# Side-chain swaps in a gluconokinase minibinder

The target is gluconokinase from Catenulisporales, an enzyme that phosphorylates gluconate.

Target sequence: MVCSGRRVLHSRRVTPVGPGPGRARAAGPCEPGRVSLGPLGNDDATPPATPQPPEPPPRPPDAPPAVVLIGVSGSGKTTVGALLARRLGWIFADGDRFHSPENIAKMTALKPLSDADRSPWLAQIGTWIDDEGVAGQACVVACSALKRVYRDVLRDGRPQVRLVYLVVPSERLRTRMLAREGHMFAADMLASQLAILERPIPDEGVYQVKSMPTAAQTVDAVLRVAHLEQFLAPGAEQPADSGF

The starting binder, 94 residues long: SEKFRKKVRKILKKMRKLVDAGESDEKPYMKYVRKLTKLVKKYKDDDDMLKAMVQVLAEFFKALKGSPQGGTPAAQLVQVLILMVLKLIAKYLQ

Folding the sequences together gives this model.
């Protein structure tokens, strides 16, 4: 059973992937289709992370895994994402690089992006995830995806996608915004993001990870909470975990 | 919700008067910061109210940035204090 879905060009910035992590096969029968945003588990005896993480996906889809790290600006999603990808031997993309020139001009002029402005941007990220999957490459992408509908676009038709939401303690939500553009601009940016933020709800099937003091500690938490530890292989097997 | 927005705007107006007077010590602002913080905590489980507060804070920043006082030390102080309030809101909205 082959679910190729679409033919893609590989002329983009595709980092060659050496032998990938070990097999990441979850047990259970192959059920391609989508896992509806599965119910959140009820593991409340000793909660490791809050809120309760969703169950792992069923059997891995035909495409290799794709992790989307989401969170507000200043959450560290780009730094954590790049480090996570390095630890897994996966490729990394900062979702902001997929913005149209028009969106870049708006952001440079400090104008807010509308949902209509974001629609083609999210589609480009989705296409990139699809292209990497066809090429047999697991990936990590950092994308704010602050609204539920944005997350739905990234997940639709992509059962290989795991969304991971980084929750940042308020005392750590600062340095990148301030260093880049000063206090006045940092406050404007944070306010605009909070105005549109729709935190994941329990039924959405988004892994939630509380950011730790270092990126490495946060990556360790992401690996545990999003059930990614099985992909940390010392010997690099081909990243087509199922292709084997 | 409009009544709530007016309440937040009233507090910010008082802070704006201090900025316009050139007040660069934080102590006179702190009672208003505490009032804003109390509102955040009162509505910590109400995302719509917190977002309404965020919108009013954003209006305040825009007005202050466009004013003749926008580059003064007093304006910079108020922006730091309001950023602290926004970070508290972020704690509850995340």
């Amino acid at each position: 059973m082959v679910c190729s879905g679409r033919r893609v060009l590989h002329s983009r910035r595709v980092t060659p992937v050496g032998p990938g992590p070990g097999r990441a096969r979850a047990a259970g029968p192959c059920e391609p289709g989508r896992v509806s945003l599965g119910p959140l588990g009820n593991d409340d005896a000793t909660p490791p992370a809050t809120p309760q993480p969703p169950e792992p996906p069923p059997r891995p889809p035909d495409a290799p895994p794709a992790v989307v790290l989401i969170g507000v600006s200043g959450s560290g999603k780009t730094t954590v994402g790049a480090l996570l990808a390095r630890r897994l031997g996966w490729i990394f993309a900062d979702g902001d690089r997929f913005h149209s020139p028009e969106n870049i001009a708006k952001m440079t002029a400090l104008k807010p992006l509308s949902d209509a402005d974001r629609s083609p941007w999210l589609a480009q990220i989705g296409t990139w995830i699809d292209d990497e999957g066809v090429a047999g490459q697991a990936c990590v992408v950092a994308c704010s995806a602050l609204k539920r509908v944005y997350r739905d676009v990234l997940r639709d038709g992509r059962p290989q996608v795991r969304l991971v939401y980084l929750v940042v303690p308020s005392e750590r939500l600062r340095t990148r915004m301030l260093a880049r553009e000063g206090h006045m601009f940092a406050a404007d940016m944070l306010a605009s993001q909070l105005a549109i933020l729709e935190r994941p709800i329990p039924d959405e099937g988004v892994y939630q990870v509380k950011s730790m003091p270092t990126a490495a500690q946060t990556v360790d938490a992401v690996l545990r909470v999003a059930h990614l530890e099985q992909f940390l292989a010392p010997g690099a097997e081909q990243p087509a975990d199922s292709g084997f | 919700s409009e009544k709530f927005r007016k309440k937040v705007r009233k507090i910010l107006k008082k802070m704006r008067k201090l900025v316009d007077a050139g007040e660069s010590d934080e102590k006179p602002y702190m009672k208003y910061v505490r009032k804003l913080t109390k509102l955040v905590k009162k509505y910590k489980d109400d995302d719509d109210m917190l977002k309404a507060m965020v919108q009013v804070l954003a209006e305040f920043f825009k007005a202050l940035k466009g004013s003749p006082q926008g580059g003064t030390p007093a304006a910079q102080l108020v922006q730091v204090l309001i950023l602290m309030v926004l970070k508290l809101i972020a704690k509850y909205l995340q």

The site is a largely helical stretch of the target, where nonpolar M184, A187, A191, L194 and A195 lie alongside charged D188 and R199. The binder faces it with helices 3 and 4. Below, every residue numbered above 94 is the target's, and the rest are the binder's.

All structures and binding changes here are computed, not measured. Each design is compared with the best so far, called the working design.

## F61->I + Q79->M

Tell me, does F61->I + Q79->M compromise binding?

Prediction: It doesn't; it strengthens it greatly.

On helix 3, I61 rests against the target's A187 and D188, as phenylalanine did. On helix 4, M79 keeps glutamine's contact with M184 and adds H183. Elsewhere, binder L83 gains A186 and I89 gains L194, suggesting that the helices settle more snugly. Neither swap can be credited alone, and both enter the working design.

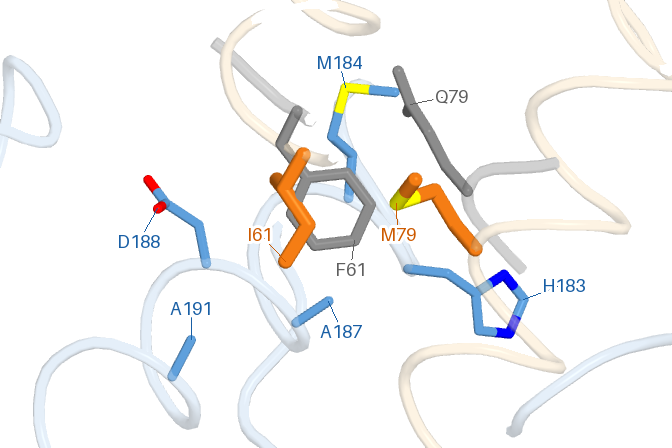
F61->I and Q79->M, with old side chains in gray, new ones in orange, and target H183, M184, A187 and D188 in blue. Here and below, any dashes link polar atoms that lie close in one sampled model; the discussion ignores those that don't recur across predictions.

## K65->A

Is binding lost with K65->A?

Prediction: No, it's preserved.

Alanine on helix 3 still touches the target's M184 but gives up lysine's salt bridge to D188. That bridge apparently brings little net benefit here. The working design keeps K65.

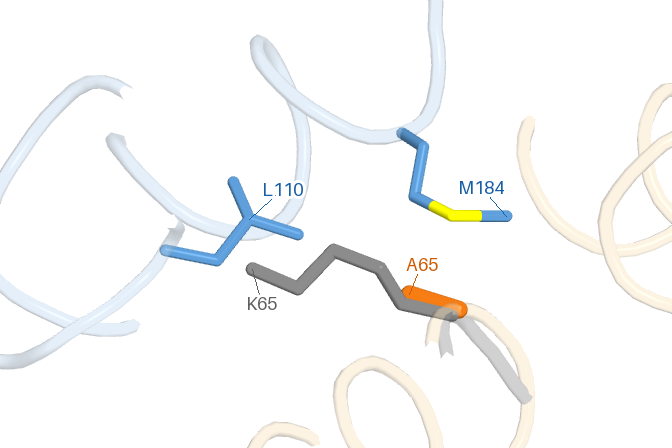
K65->A near target L110 and M184, with the old binder laid onto the new pose.

## K62->R + G70->A

Relative to the working design, is K62->R + G70->A a tighter or a looser binder?

Prediction: Neither; affinity is about the same.

K62 on helix 3 has no steady partner, whereas arginine forms a salt bridge with the target's D188 and a hydrogen bond with S192. Binder K65 loses its own bridge to D188, so gain and loss may cancel. Loop position 70 only grazes M184 either way. Neither swap is kept.

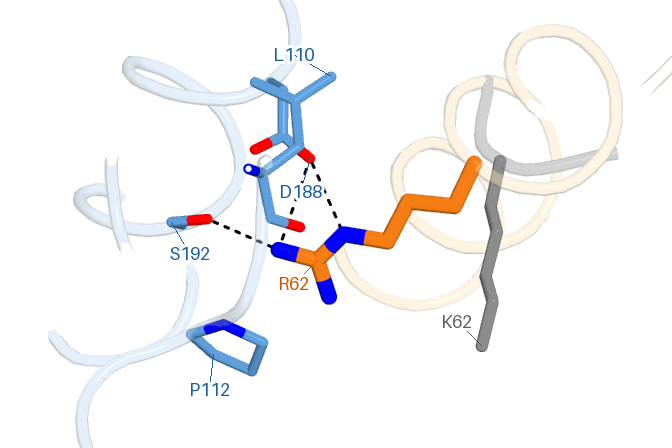
K62->R with target L110, P112, D188 and S192.

## K87->G

Would K87->G be worth keeping for binding?

Prediction: Yes, binding improves.

Lysine on helix 4 touches the target's T175 and hydrogen-bonds to the backbone of L173. Glycine merely brushes S170 and L190, while binder L83 gains L178. Removing a long, charged side chain may let the neighboring nonpolar surfaces meet more easily. G87 joins the working design.

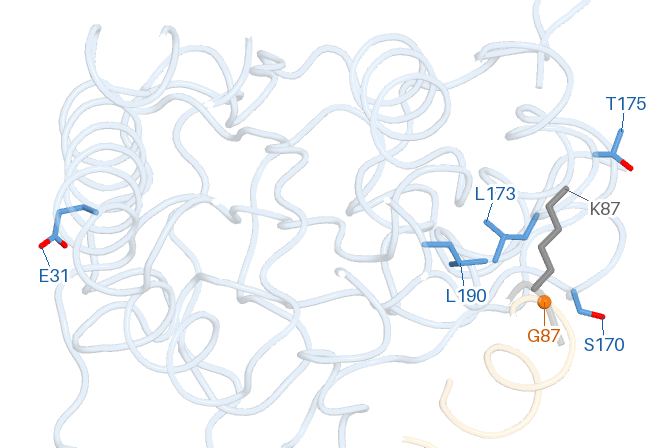
K87->G beside target S170, L173, T175 and L190.

## K51->R + L86->F

Up, down, or flat: binding after K51->R + L86->F?

Prediction: Down, by a lot.

On helix 3, R51 retains lysine's hydrogen bond to the target's L197 backbone. On helix 4, F86 meets the same A187, L190, A191 and L194 as leucine. These unchanged partners don't explain the drop. A rigid ring may fit this surface poorly, but its effect isn't isolated. Both swaps are dropped.

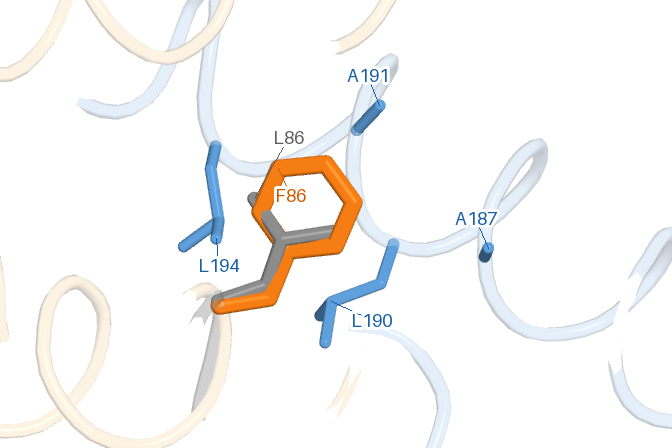
L86->F against target A187, L190, A191 and L194.

## L83->W

Does L83->W compromise binding?

Prediction: Yes, severely.

Leucine on helix 4 sits among the target's R174, L178, A186, A187 and L190. Tryptophan keeps these and adds M177 and H183, but binder L86 loses L194. The bulky indole plausibly props the helix away from the target, so touching more residues need not mean fitting better. L83 stays.

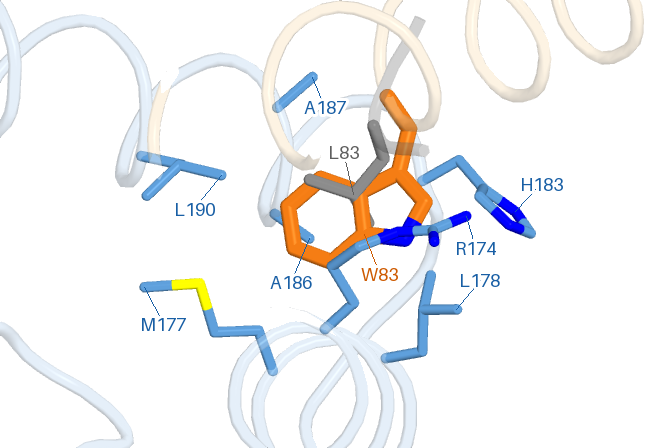
L83->W among target R174, M177, L178, H183, A186, A187 and L190.

## Q76->K

Is binding lost with Q76->K?

Prediction: No, it holds steady.

Glutamine and lysine both just skim the target's H183 from helix 4. The position seems too peripheral for the added charge to matter, and the working design is unchanged.

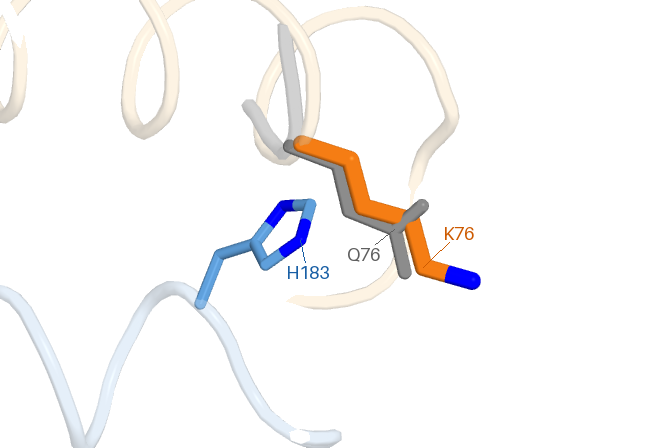
Q76->K beside target H183.

## I61->S + L86->F

Does I61->S + L86->F make a tighter or a looser binder?

Prediction: Much looser.

Small, polar serine scarcely reaches the target's A187 and D188, which isoleucine covers. F86 holds A187, L190 and A191 but loses L194. The pose shifts: binder V54 leaves A195, M79 and V80 leave H183, and V80 picks up L178. Both designs containing F86 fare badly, which casts suspicion on the ring, though lost packing at 61 could also contribute. Neither swap is carried forward.

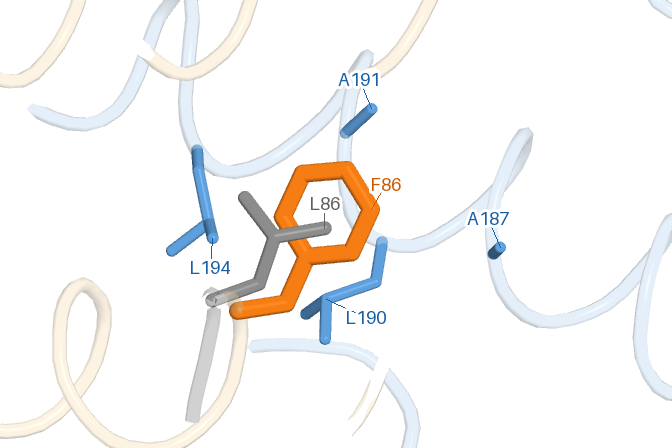
L86->F facing target A187, L190, A191 and L194.

## K62->R + K65->A

If K62->R + K65->A were adopted, would it be worth keeping?

Prediction: Yes, binding improves with it.

Where K62 lacks a steady contact, R62 bridges to the target's D188, lies against P112, and hydrogen-bonds to S192 and the L110 backbone. A65 gives up D188 but keeps M184. Binder V80 also gains L178, and L83 gains M177 and H183.

Recall that A65 alone changes little, as does R62 paired with A70. One reading is that removing the competing lysine lets arginine settle fully around D188. Both swaps enter the working design.

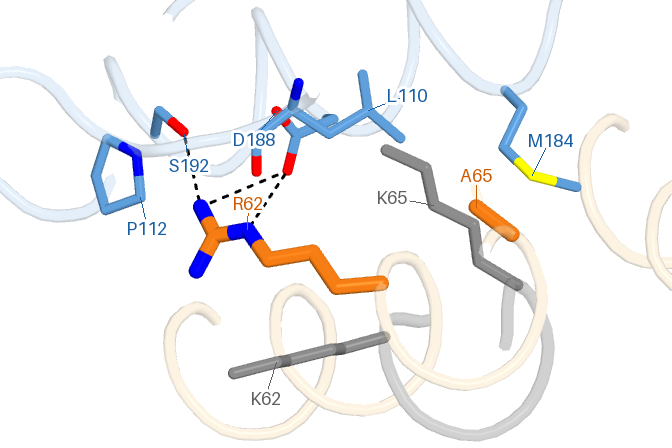
K62->R and K65->A with target L110, P112, M184, D188 and S192.

## I89->F + Q94->H

Up, down, or flat after I89->F + Q94->H?

Prediction: Sharply down.

Position 89 on helix 4 hardly meets the target's L194 with either side chain. At the binder's tip, H94 preserves glutamine's contact with V167 and hydrogen bond to the V168 backbone, and adds packing against V168. The contacts leave this loss unexplained. I89 and Q94 remain.

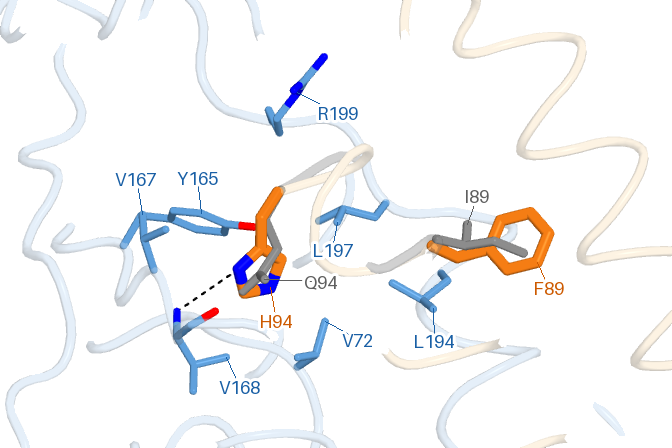
I89->F and Q94->H near target V167, V168 and L194, with the old binder overlaid on the new pose.

## Q55->F + A58->Y

Tell me, does Q55->F + A58->Y compromise binding?

Prediction: Yes, binding weakens.

Both positions lie on helix 3. F55 loses glutamine's faint touch on the target's A195. A58 only grazes A191, while tyrosine spreads over D188, A191 and S192. Binder L83 gains L190, but K51 loses A195, and R62 loses P112 and its hydrogen bond to S192. Tyrosine may be intruding on arginine's space, although the swaps aren't tested apart. Both are set aside.

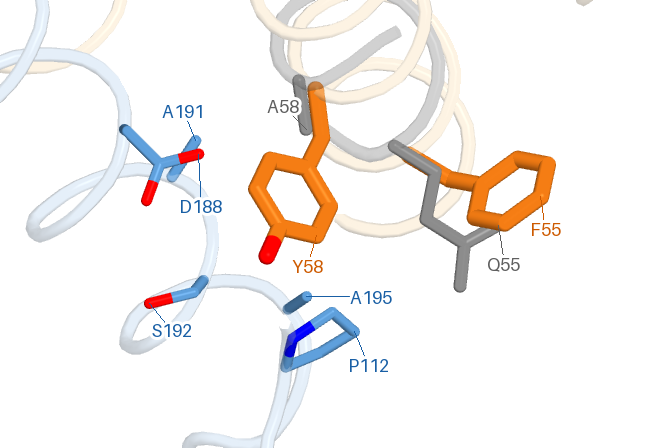
Q55->F and A58->Y with target P112, D188, A191, S192 and A195.

## M79->A

Is binding lost with M79->A?

Prediction: No, it's essentially preserved.

Alanine still reaches the target's H183 and M184, so methionine's length appears dispensable. This hints that I61 matters more in the first design, without proving it. The working design retains M79.

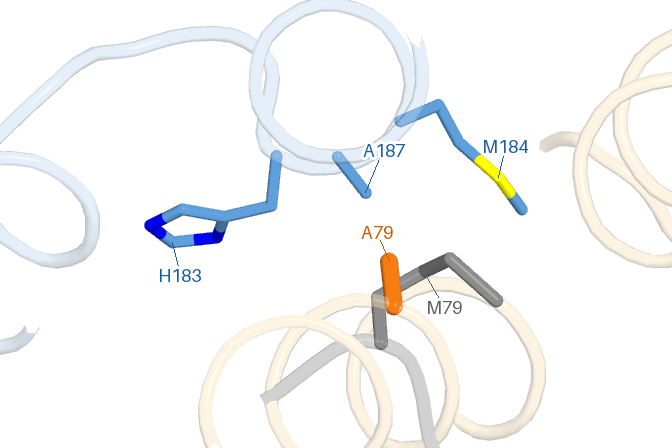
M79->A beside target H183, M184 and A187.

## R62->K + G87->F

Is the R62->K + G87->F design a tighter or a looser binder?

Prediction: Looser.

Lysine keeps the salt bridge to the target's D188 but loses L110, P112 and S192. Where glycine only brushes S170, F87 presses against L173, R174, M177, L178 and L190. Meanwhile, binder L83 loses M177 and L178, and M84 loses R174. The ring seems to take over its neighbors' partners, and lysine lacks arginine's broad hydrogen-bonding head. Either could account for the decline, and neither is kept.

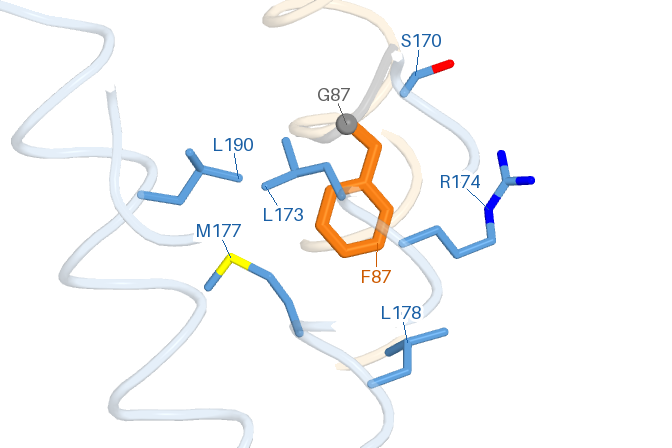
G87->F among target L173, R174, M177, L178 and L190.

## L83->I

Would L83->I be worth keeping for binding?

Prediction: Not especially; binding barely changes.

Isoleucine keeps the target's M177, L178, H183 and A187, losing only A186. Set beside the tryptophan result, this suggests that size matters more here than branching. The working design keeps leucine.

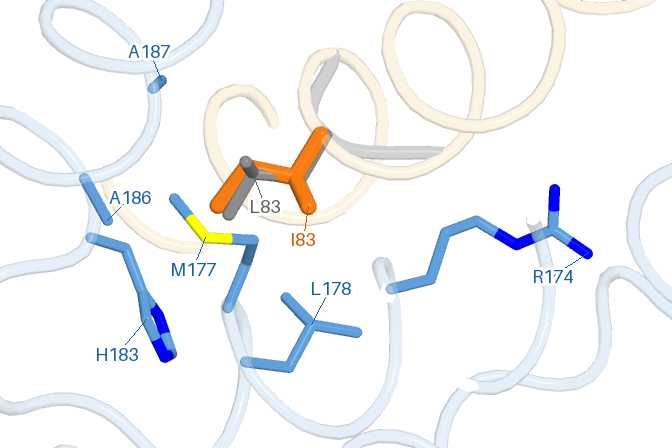
L83->I with target M177, L178, H183, A186 and A187, the old binder laid onto the new pose.

## K51->Q + Q76->N

Up, down, or flat: binding after K51->Q + Q76->N?

Prediction: Flat.

Q51 keeps the hydrogen bond to the target's L197 backbone and trades contact with A195 for a bond to the L194 backbone. N76 turns a glancing touch on H183 into a hydrogen bond. Such bonds may gain little because they replace bonds to water. Neither swap is adopted.

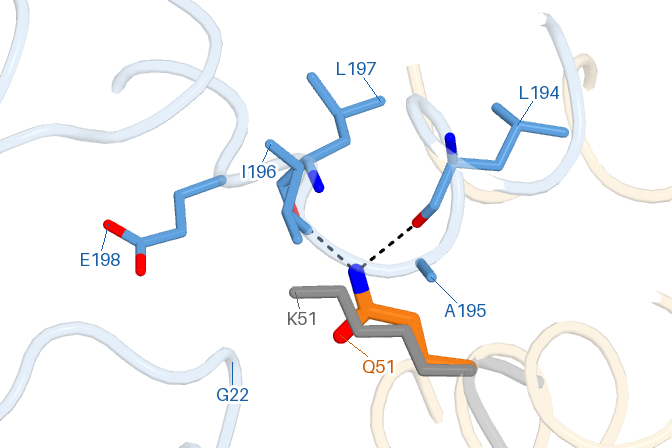
K51->Q beside target L194, A195 and L197.

## What does this target want from a binder?

The best design overall carries F61->I + K62->R + K65->A + Q79->M + K87->G. It is predicted to bind far better than the start, with a confidently modelled interface.

Final sequence: SEKFRKKVRKILKKMRKLVDAGESDEKPYMKYVRKLTKLVKKYKDDDDMLKAMVQVLAEFIRALAGSPQGGTPAAQLVMVLILMVLGLIAKYLQ

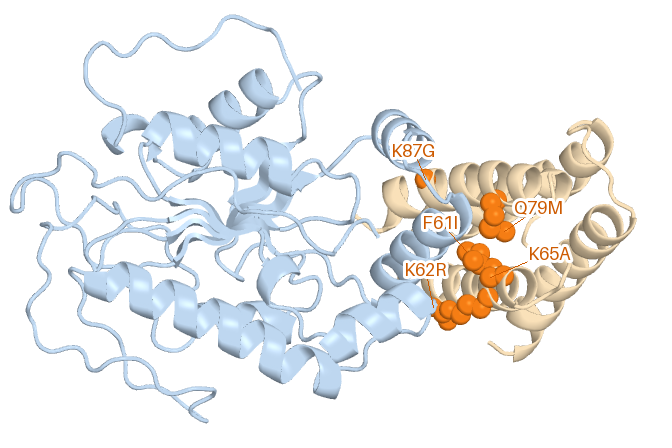
The final complex, with the target pale blue, the binder pale orange, and side chains that differ from the start as orange spheres.

The predictions favor medium-sized aliphatic side chains against the target's alanine-rich surface. Binder V54, I61, L83 and L86 form this core, with A90 and L93 covering the target's L194. Position 83 accepts leucine or isoleucine, and 79 accepts methionine or alanine.

Around the target's D188, they favor arginine at binder position 62 paired with alanine at 65. At 87 they favor glycine, which probably leaves room for neighboring packing. At the edge, binder D47 pairs with the target's R199, while K51 and Q94 hydrogen-bond to its backbone. The polar swaps tried at 76 offer no predicted gain.

Above all, the predictions argue against added aromatic bulk on this face. Every design that introduces phenylalanine, tyrosine or tryptophan is predicted to bind more weakly, though only L83->W isolates the effect.